# Mutating a minibinder against anhydro-N-acetylmuramic acid kinase

The target was anhydro-N-acetylmuramic acid kinase from Eubacteriales.

Target sequence: MEKIIQTPRLTLRPIRETDFETTYAYTGDLEGTRYMVFLPHKTPDEARKFLRAAAREWAKPHPGYFEFAVLLQGQHIGGVALTLCEEDGTSELGWILRRDHWGKGYATEAAQALVGFAREIGIQKLIAHCDHRNTGSYRVMEHLGMTLEKTGVRPYQEAGAPVAEYQYALTL

Starting binder sequence: MKKKYSKELREFRRAFKKLFEEYFPNAEEYLFDQESEEFKEKKKKFKKAFKKFKKESDEELVYLLFY

In silico complex, binder last:
């Protein structure tokens, strides 16, 4: 599948294996990933495996996972994803940007574009999760018009412990 | 919901959720106490089970779980 989305400032395109250097710049960033479940990538090889898996989904006629590279004036600054996770039409949004591009509304702009894409492909409900301490992330959810639906517990990485998690939702 | 979209990741996520719930059926209880020997034992067992789960699954799908 191929899908390109234009926003006022951003281009979203299918992430691809050749995005390795710019992807690892944010997936390997300890500070920028501290609230993410299975990040940072500990080695460059983990970023390559992620990109291979994401690219294989794009190669399907009907992907179950859509990872977009977020481009600002041609520069790859992060990713935004839609995961088809429930039979009832519920799907999950996720996003991550390089830290030097935070605080400028880019995550909200990219995620809003994926809300539009989700409507286009017939998604009925979107959710998003974050660590309860991740105020930047749930502020984006609020800007998308999402509302807090429930709290729960995030699964931990190998070395981490369970933490409280916010789940936000939007009916489309 | 569209019937043609790939189920592979969705099924993997469901299996992972079931595995997590098997070891932490009342996970909210552990938000307030993660120093107990019971919790430490469950954590160790889950870590081993998750490593096995990854080896028995399509290993690439685990890399799509980071959000």
């Amino acid at each position: 599948m191929e899908k390109i989305i234009q926003t006022p400032r951003l281009t979203l395109r299918p992430i691809r294996e050749t995005d390795f250097e710019t992807t690892y710049a944010y997936t390997g960033d300890l500070e920028g990933t501290r609230y993410m479940v299975f990040l940072p990538h500990k080695t460059p090889d983990e970023a390559r495996k992620f990109l291979r898996a994401a690219a294989r989904e794009w190669a399907k006629p009907h992907p179950g996972y859509f990872e977009f590279a977020v481009l600002l004036q041609g520069q790859h600054i992060g990713g935004v994803a839609l995961t088809l996770c429930e039979e009832d039409g519920t799907s999950e949004l996720g996003w991550i940007l390089r830290r030097d591009h935070w605080g400028k509304g880019y995550a909200t702009e990219a995620a809003q574009a994926l809300v539009g894409f989700a409507r286009e492909i017939g998604i009925q409900k979107l959710i998003a999760h974050c660590d309860h301490r991740n105020t930047g992330s749930y502020r984006v959810m609020e800007h998308l018009g999402m509302t807090l639906e429930k709290t729960g517990v995030r699964p931990y990485q190998e070395a981490g412990a369970p933490v409280a998690e916010y789940q936000y939702a939007l009916t489309l | 919901m569209k019937k043609k979209y790939s189920k592979e990741l969705r099924e993997f996520r469901r299996a992972f959720k079931k595995l997590f719930e098997e070891y932490f059926p009342n996970a909210e209880e552990y938000l307030f106490d993660q120093e107990s020997e019971e919790f430490k034992e469950k954590k160790k067992k889950f870590k081993k089970a998750f490593k096995k789960f990854k080896k028995e699954s399509d290993e690439e799908l685990v890399y799509l779980l980071f959000y």

All structures and binding changes described here were predicted by computer, not measured.

## 1. S6N

The binder's loop residue S6 hydrogen-bonded to target K60 and, backbone to backbone, to H62. Asparagine was predicted to improve binding, and this variant became the parent. N6 lay against target G64 and formed a backbone hydrogen bond with L84. Asparagine accommodates unusual backbone angles, so it may have helped the loop settle into a better position.

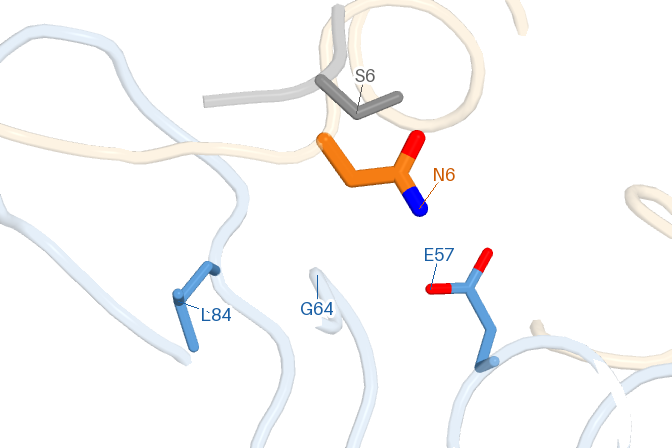
S6N near target E57, G64 and L84 (blue), with the old side chain (gray) overlaid on the pose of the new (orange). Throughout, dashed lines are the polar contacts of just the one model drawn; the description keeps to bonds found in a majority of the models.

## 2. E60Q

In binder helix 4, E60 touched target A53 and formed a salt bridge with R56. With glutamine, predicted binding was unchanged, and the parent stayed. Q60 kept only the A53 contact, suggesting that this salt bridge contributed little.

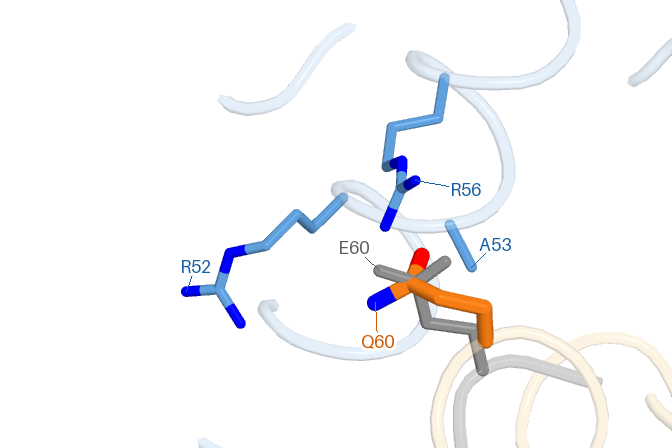
E60Q beside target R52, A53 and R56.

## 3. L31V

L31, in binder helix 2, rested on a hydrophobic patch of target V153, P162, V163 and A164. Valine left predicted binding unchanged and was not adopted. V31 lost A164 but reached the rest of the patch, which apparently sufficed.

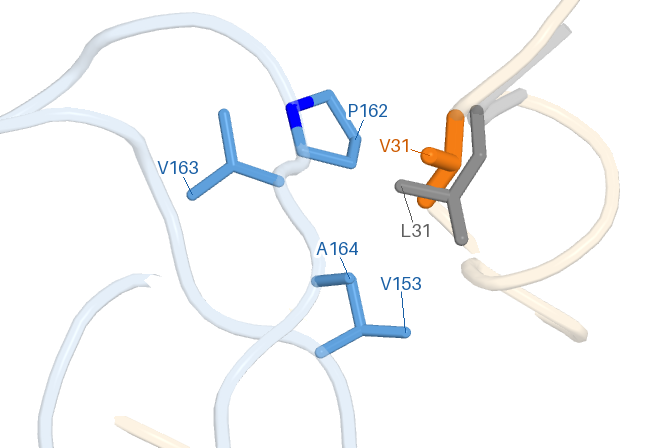
L31V with target V153, P162, V163 and A164.

## 4. K47Y

K47, in binder helix 3, contacted target A159. Mutation to tyrosine was predicted to impair binding and was dropped. Y47 only grazed target Q157 and E158, and binder N6 lost its contacts with target G64 and L84. The ring probably found no surface to bury, while the lysine's charge may have suited the acidic E158 nearby.

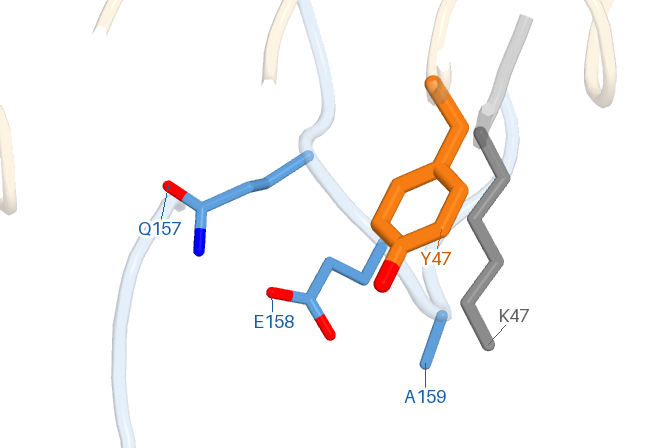
K47Y near target Q157, E158 and A159.

## 5. L31F

Binder L31, on the patch between target V153 and A164, was next changed to phenylalanine. Predicted binding was reduced, so leucine stayed. F31 touched target V163 and A164 but lost V153 and P162. Since valine was tolerated, the ring was probably too bulky or the wrong shape.

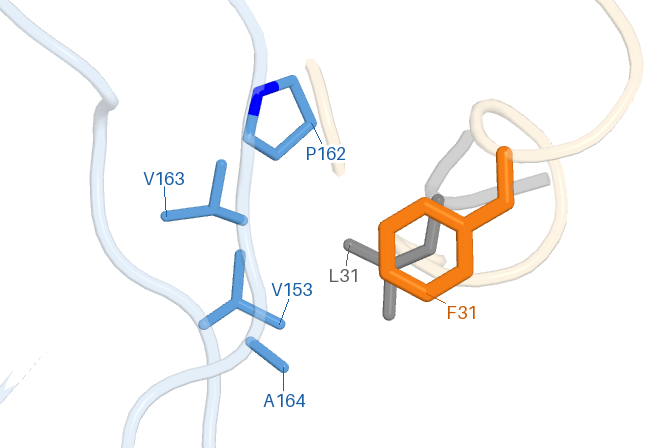
L31F with target V153, P162, V163 and A164.

## 6. F20Y

F20, in binder helix 1, nestled against target V153, R154, P155 and P162. Predicted binding was unchanged by tyrosine, and the parent was retained. Y20 hydrogen-bonded to the target's R154 backbone and reached Y156, but lost P162, as did binder L31 and Q34. The gains and losses may have cancelled.

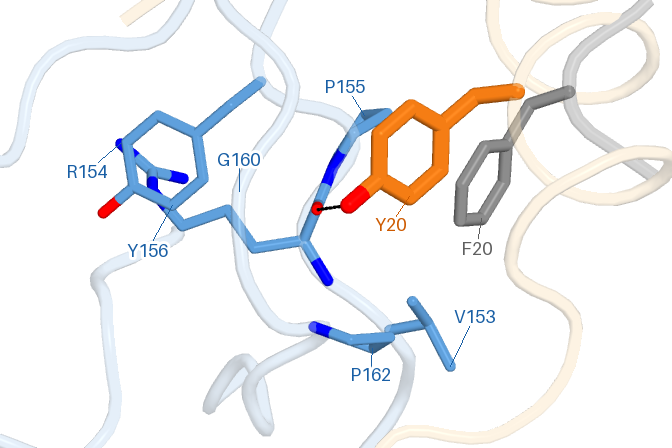
F20Y among target V153, R154, P155, Y156, G160 and P162.

## 7. L64Y

In binder helix 4, L64 contacted target F50, A53, A54 and Y65. Tyrosine left predicted binding about the same and was not kept. Y64 touched only A53 and Y65, although new contacts elsewhere, such as binder L65 with target L39, may have compensated.

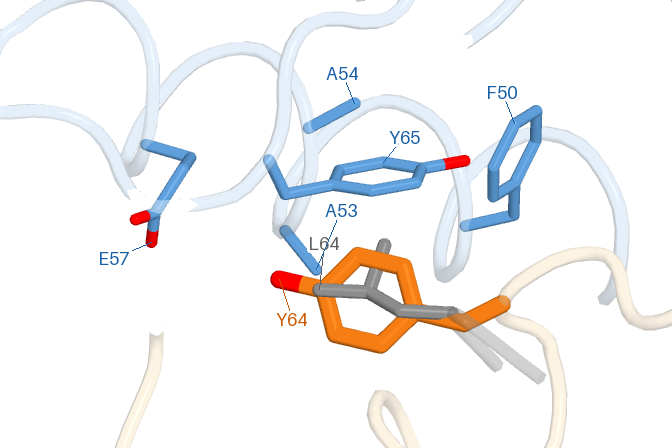
L64Y near target F50, A53, A54, E57 and Y65.

## 8. Q34Y

The binder's loop residue Q34 hydrogen-bonded to the backbone of target P162. Tyrosine here was predicted to impair binding and was discarded. Y34 preserved that bond and added contact with target A161, but binder L31 lost target V153, P162 and V163. Accommodating the ring seems to have cost more valuable packing nearby.

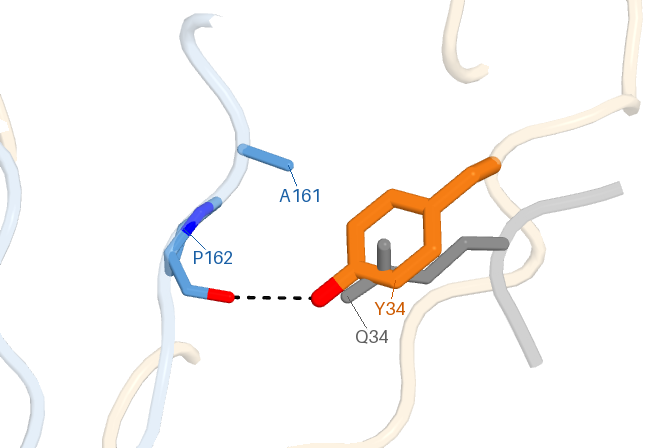
Q34Y beside target A161 and P162.

## 9. E60D

Binder E60, which touched target A53 and paired with R56, was shortened to aspartate. Predicted binding was improved, giving a new parent with S6N and E60D. D60 formed salt bridges with target R52 and R56. Binder E59 also paired with R52, and binder Y63 hydrogen-bonded to target E46. Because removing the charge with glutamine had cost little, the benefit probably came from the shorter acid seating helix 4 better against this basic surface.

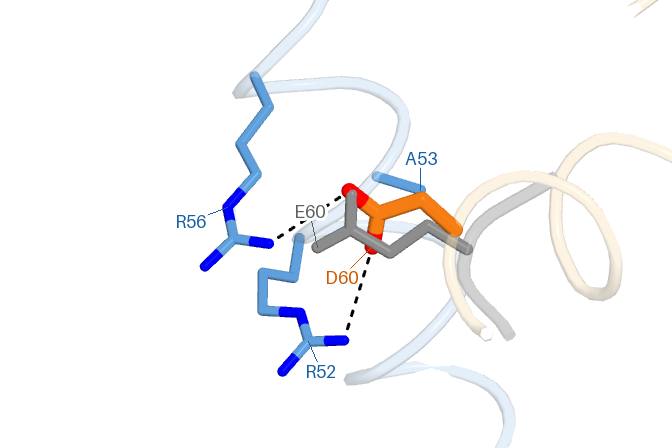
E60D beside target R52, A53 and R56.

## 10. F16Y

F16, in binder helix 1, lay against target F38 and P155. Tyrosine was predicted to improve binding, and the mutation joined the parent. Y16 kept the same partners, and the only added contact was elsewhere, a hydrogen bond from binder K4 to target H62. The contacts did not clearly explain the gain.

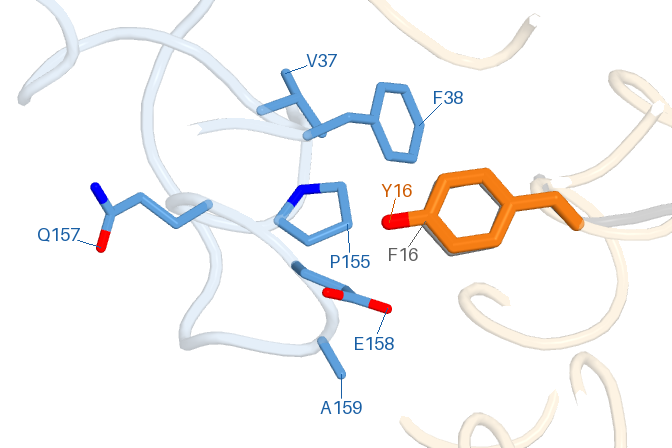
F16Y among target V37, F38, P155, Q157, E158 and A159.

## 11. F24L

The binder's loop residue F24 touched target P162. With leucine, predicted binding was greatly reduced, and the variant was rejected. L24 made no lasting contact with the target. Aromatic rings stack well on proline, and this one may also have braced the binder between helices 1 and 2.

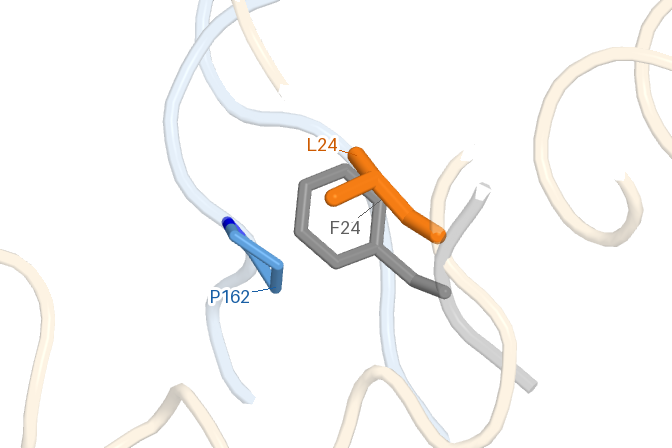
F24L near target P162.

## 12. R14T

R14, in binder helix 1, formed a salt bridge with target E86. Threonine left predicted binding unchanged, so the parent stood. T14 had no consistent target partner. The bridge was apparently dispensable, perhaps because binder R10 also lay against E86.

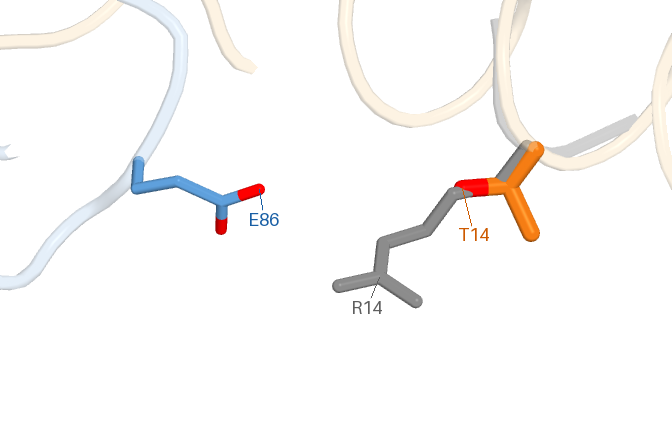
R14T near target E86.

## 13. F24G

Binder F24, the loop residue against target P162, was next replaced with glycine. This was predicted to impair binding severely and was not carried forward. The variant could not be placed reliably on the target, so its contacts were unknown. Together with the leucine result, this suggested a need for the ring, with glycine's flexibility a possible further cost.

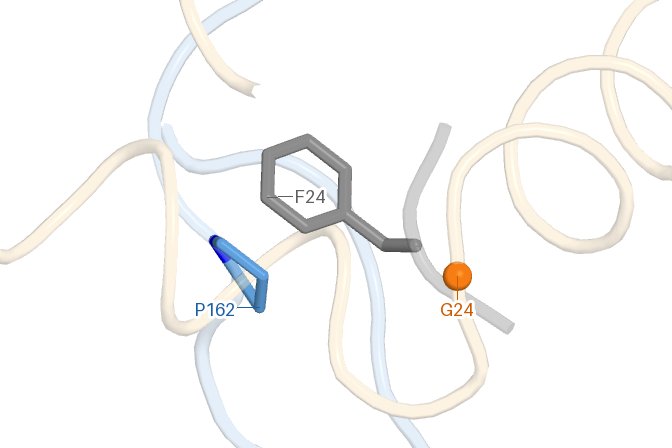
F24G near target P162, with the variant overlaid on the parent's pose.

## 14. R13E

In binder helix 1, R13 touched target T83 and formed a salt bridge with E92. Reversing its charge with glutamate was predicted to impair binding, and arginine stayed. E13 lost both interactions and sat close to the negatively charged E92, making repulsion a likely contributor.

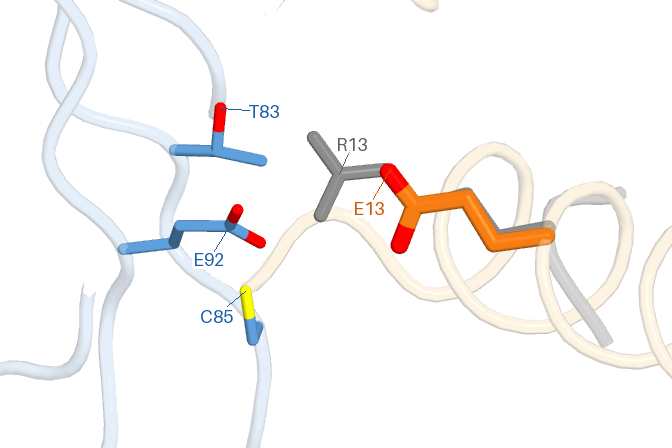
R13E beside target T83, C85 and E92.

## 15. L64I

In the current parent, binder L64 contacted target A53, A54 and Y65. Predicted binding was reduced with isoleucine, which was not kept. I64 retained only Y65, whereas the tolerated tyrosine had also reached A53. Branching close to the backbone may have fitted this helical site poorly.

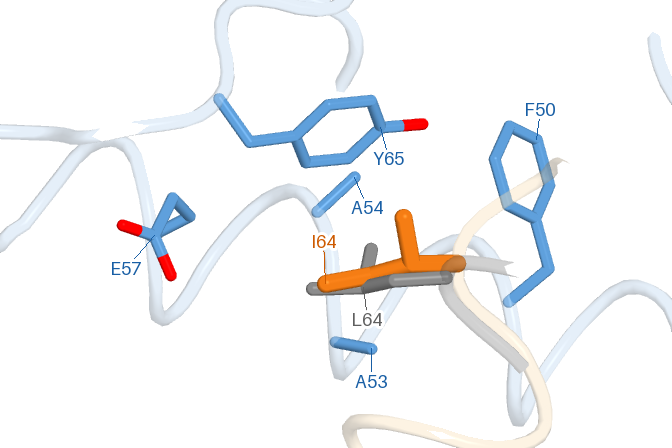
L64I near target F50, A53, A54, E57 and Y65.

## 16. L31N

Binder L31, still on target V153, P162, V163 and A164, was mutated to asparagine. Predicted binding was reduced, and the parent was retained. N31 had no stable hold on the target, and binder F20 and Q34 lost their contacts with target P162. A polar amide probably could not replace the greasy surface of leucine or valine.

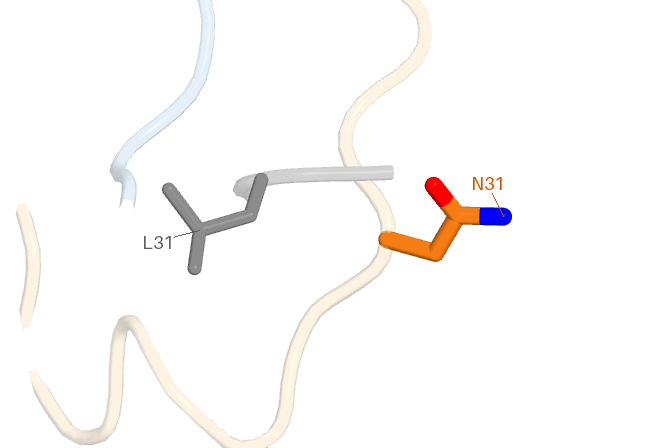
L31N with the parent overlaid on the new pose and no target residue near enough to draw.

## What the predictions favor

The best design was variant 10, carrying S6N, F16Y and E60D. Its predicted binding was greatly improved over the start, and its interface was modelled with confidence.

Final binder sequence: MKKKYNKELREFRRAYKKLFEEYFPNAEEYLFDQESEEFKEKKKKFKKAFKKFKKESDEDLVYLLFY

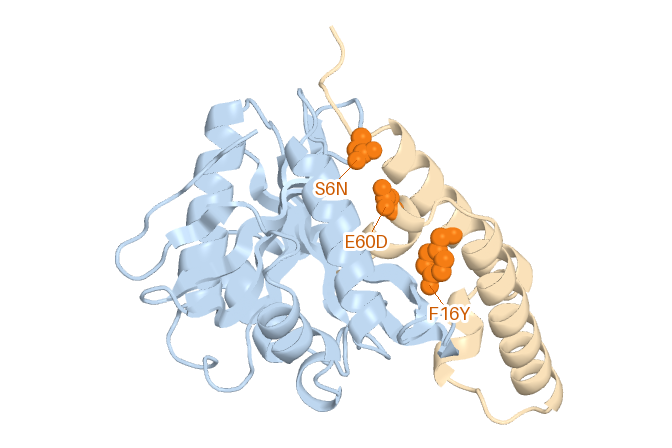
The final complex, with the target pale blue, the binder pale orange and the mutated side chains as orange spheres.

The predictions favor hydrophobic cover over target V153, P155 and P162. On the binder, that means phenylalanine at 24, the most sensitive position tested, and leucine or valine at 31. Tyrosine is preferred at 16, and either phenylalanine or tyrosine serves at 20. Near target A53 and Y65, binder position 64 accepts leucine or tyrosine. Binder Y63, F66 and Y67 also packed extensively in the model, but were never varied.

Among polar binder residues, the predictions favor asparagine at 6 beside target G64 and L84, arginine at 13 opposite target E92, and aspartate at 60 near target R52 and R56. The charge at binder position 14 appears optional.

They argue against removing the binder's ring at 24, placing a bulky aromatic or polar residue at 31, introducing tyrosine at 34 or 47, using isoleucine at 64, or putting an acid at 13.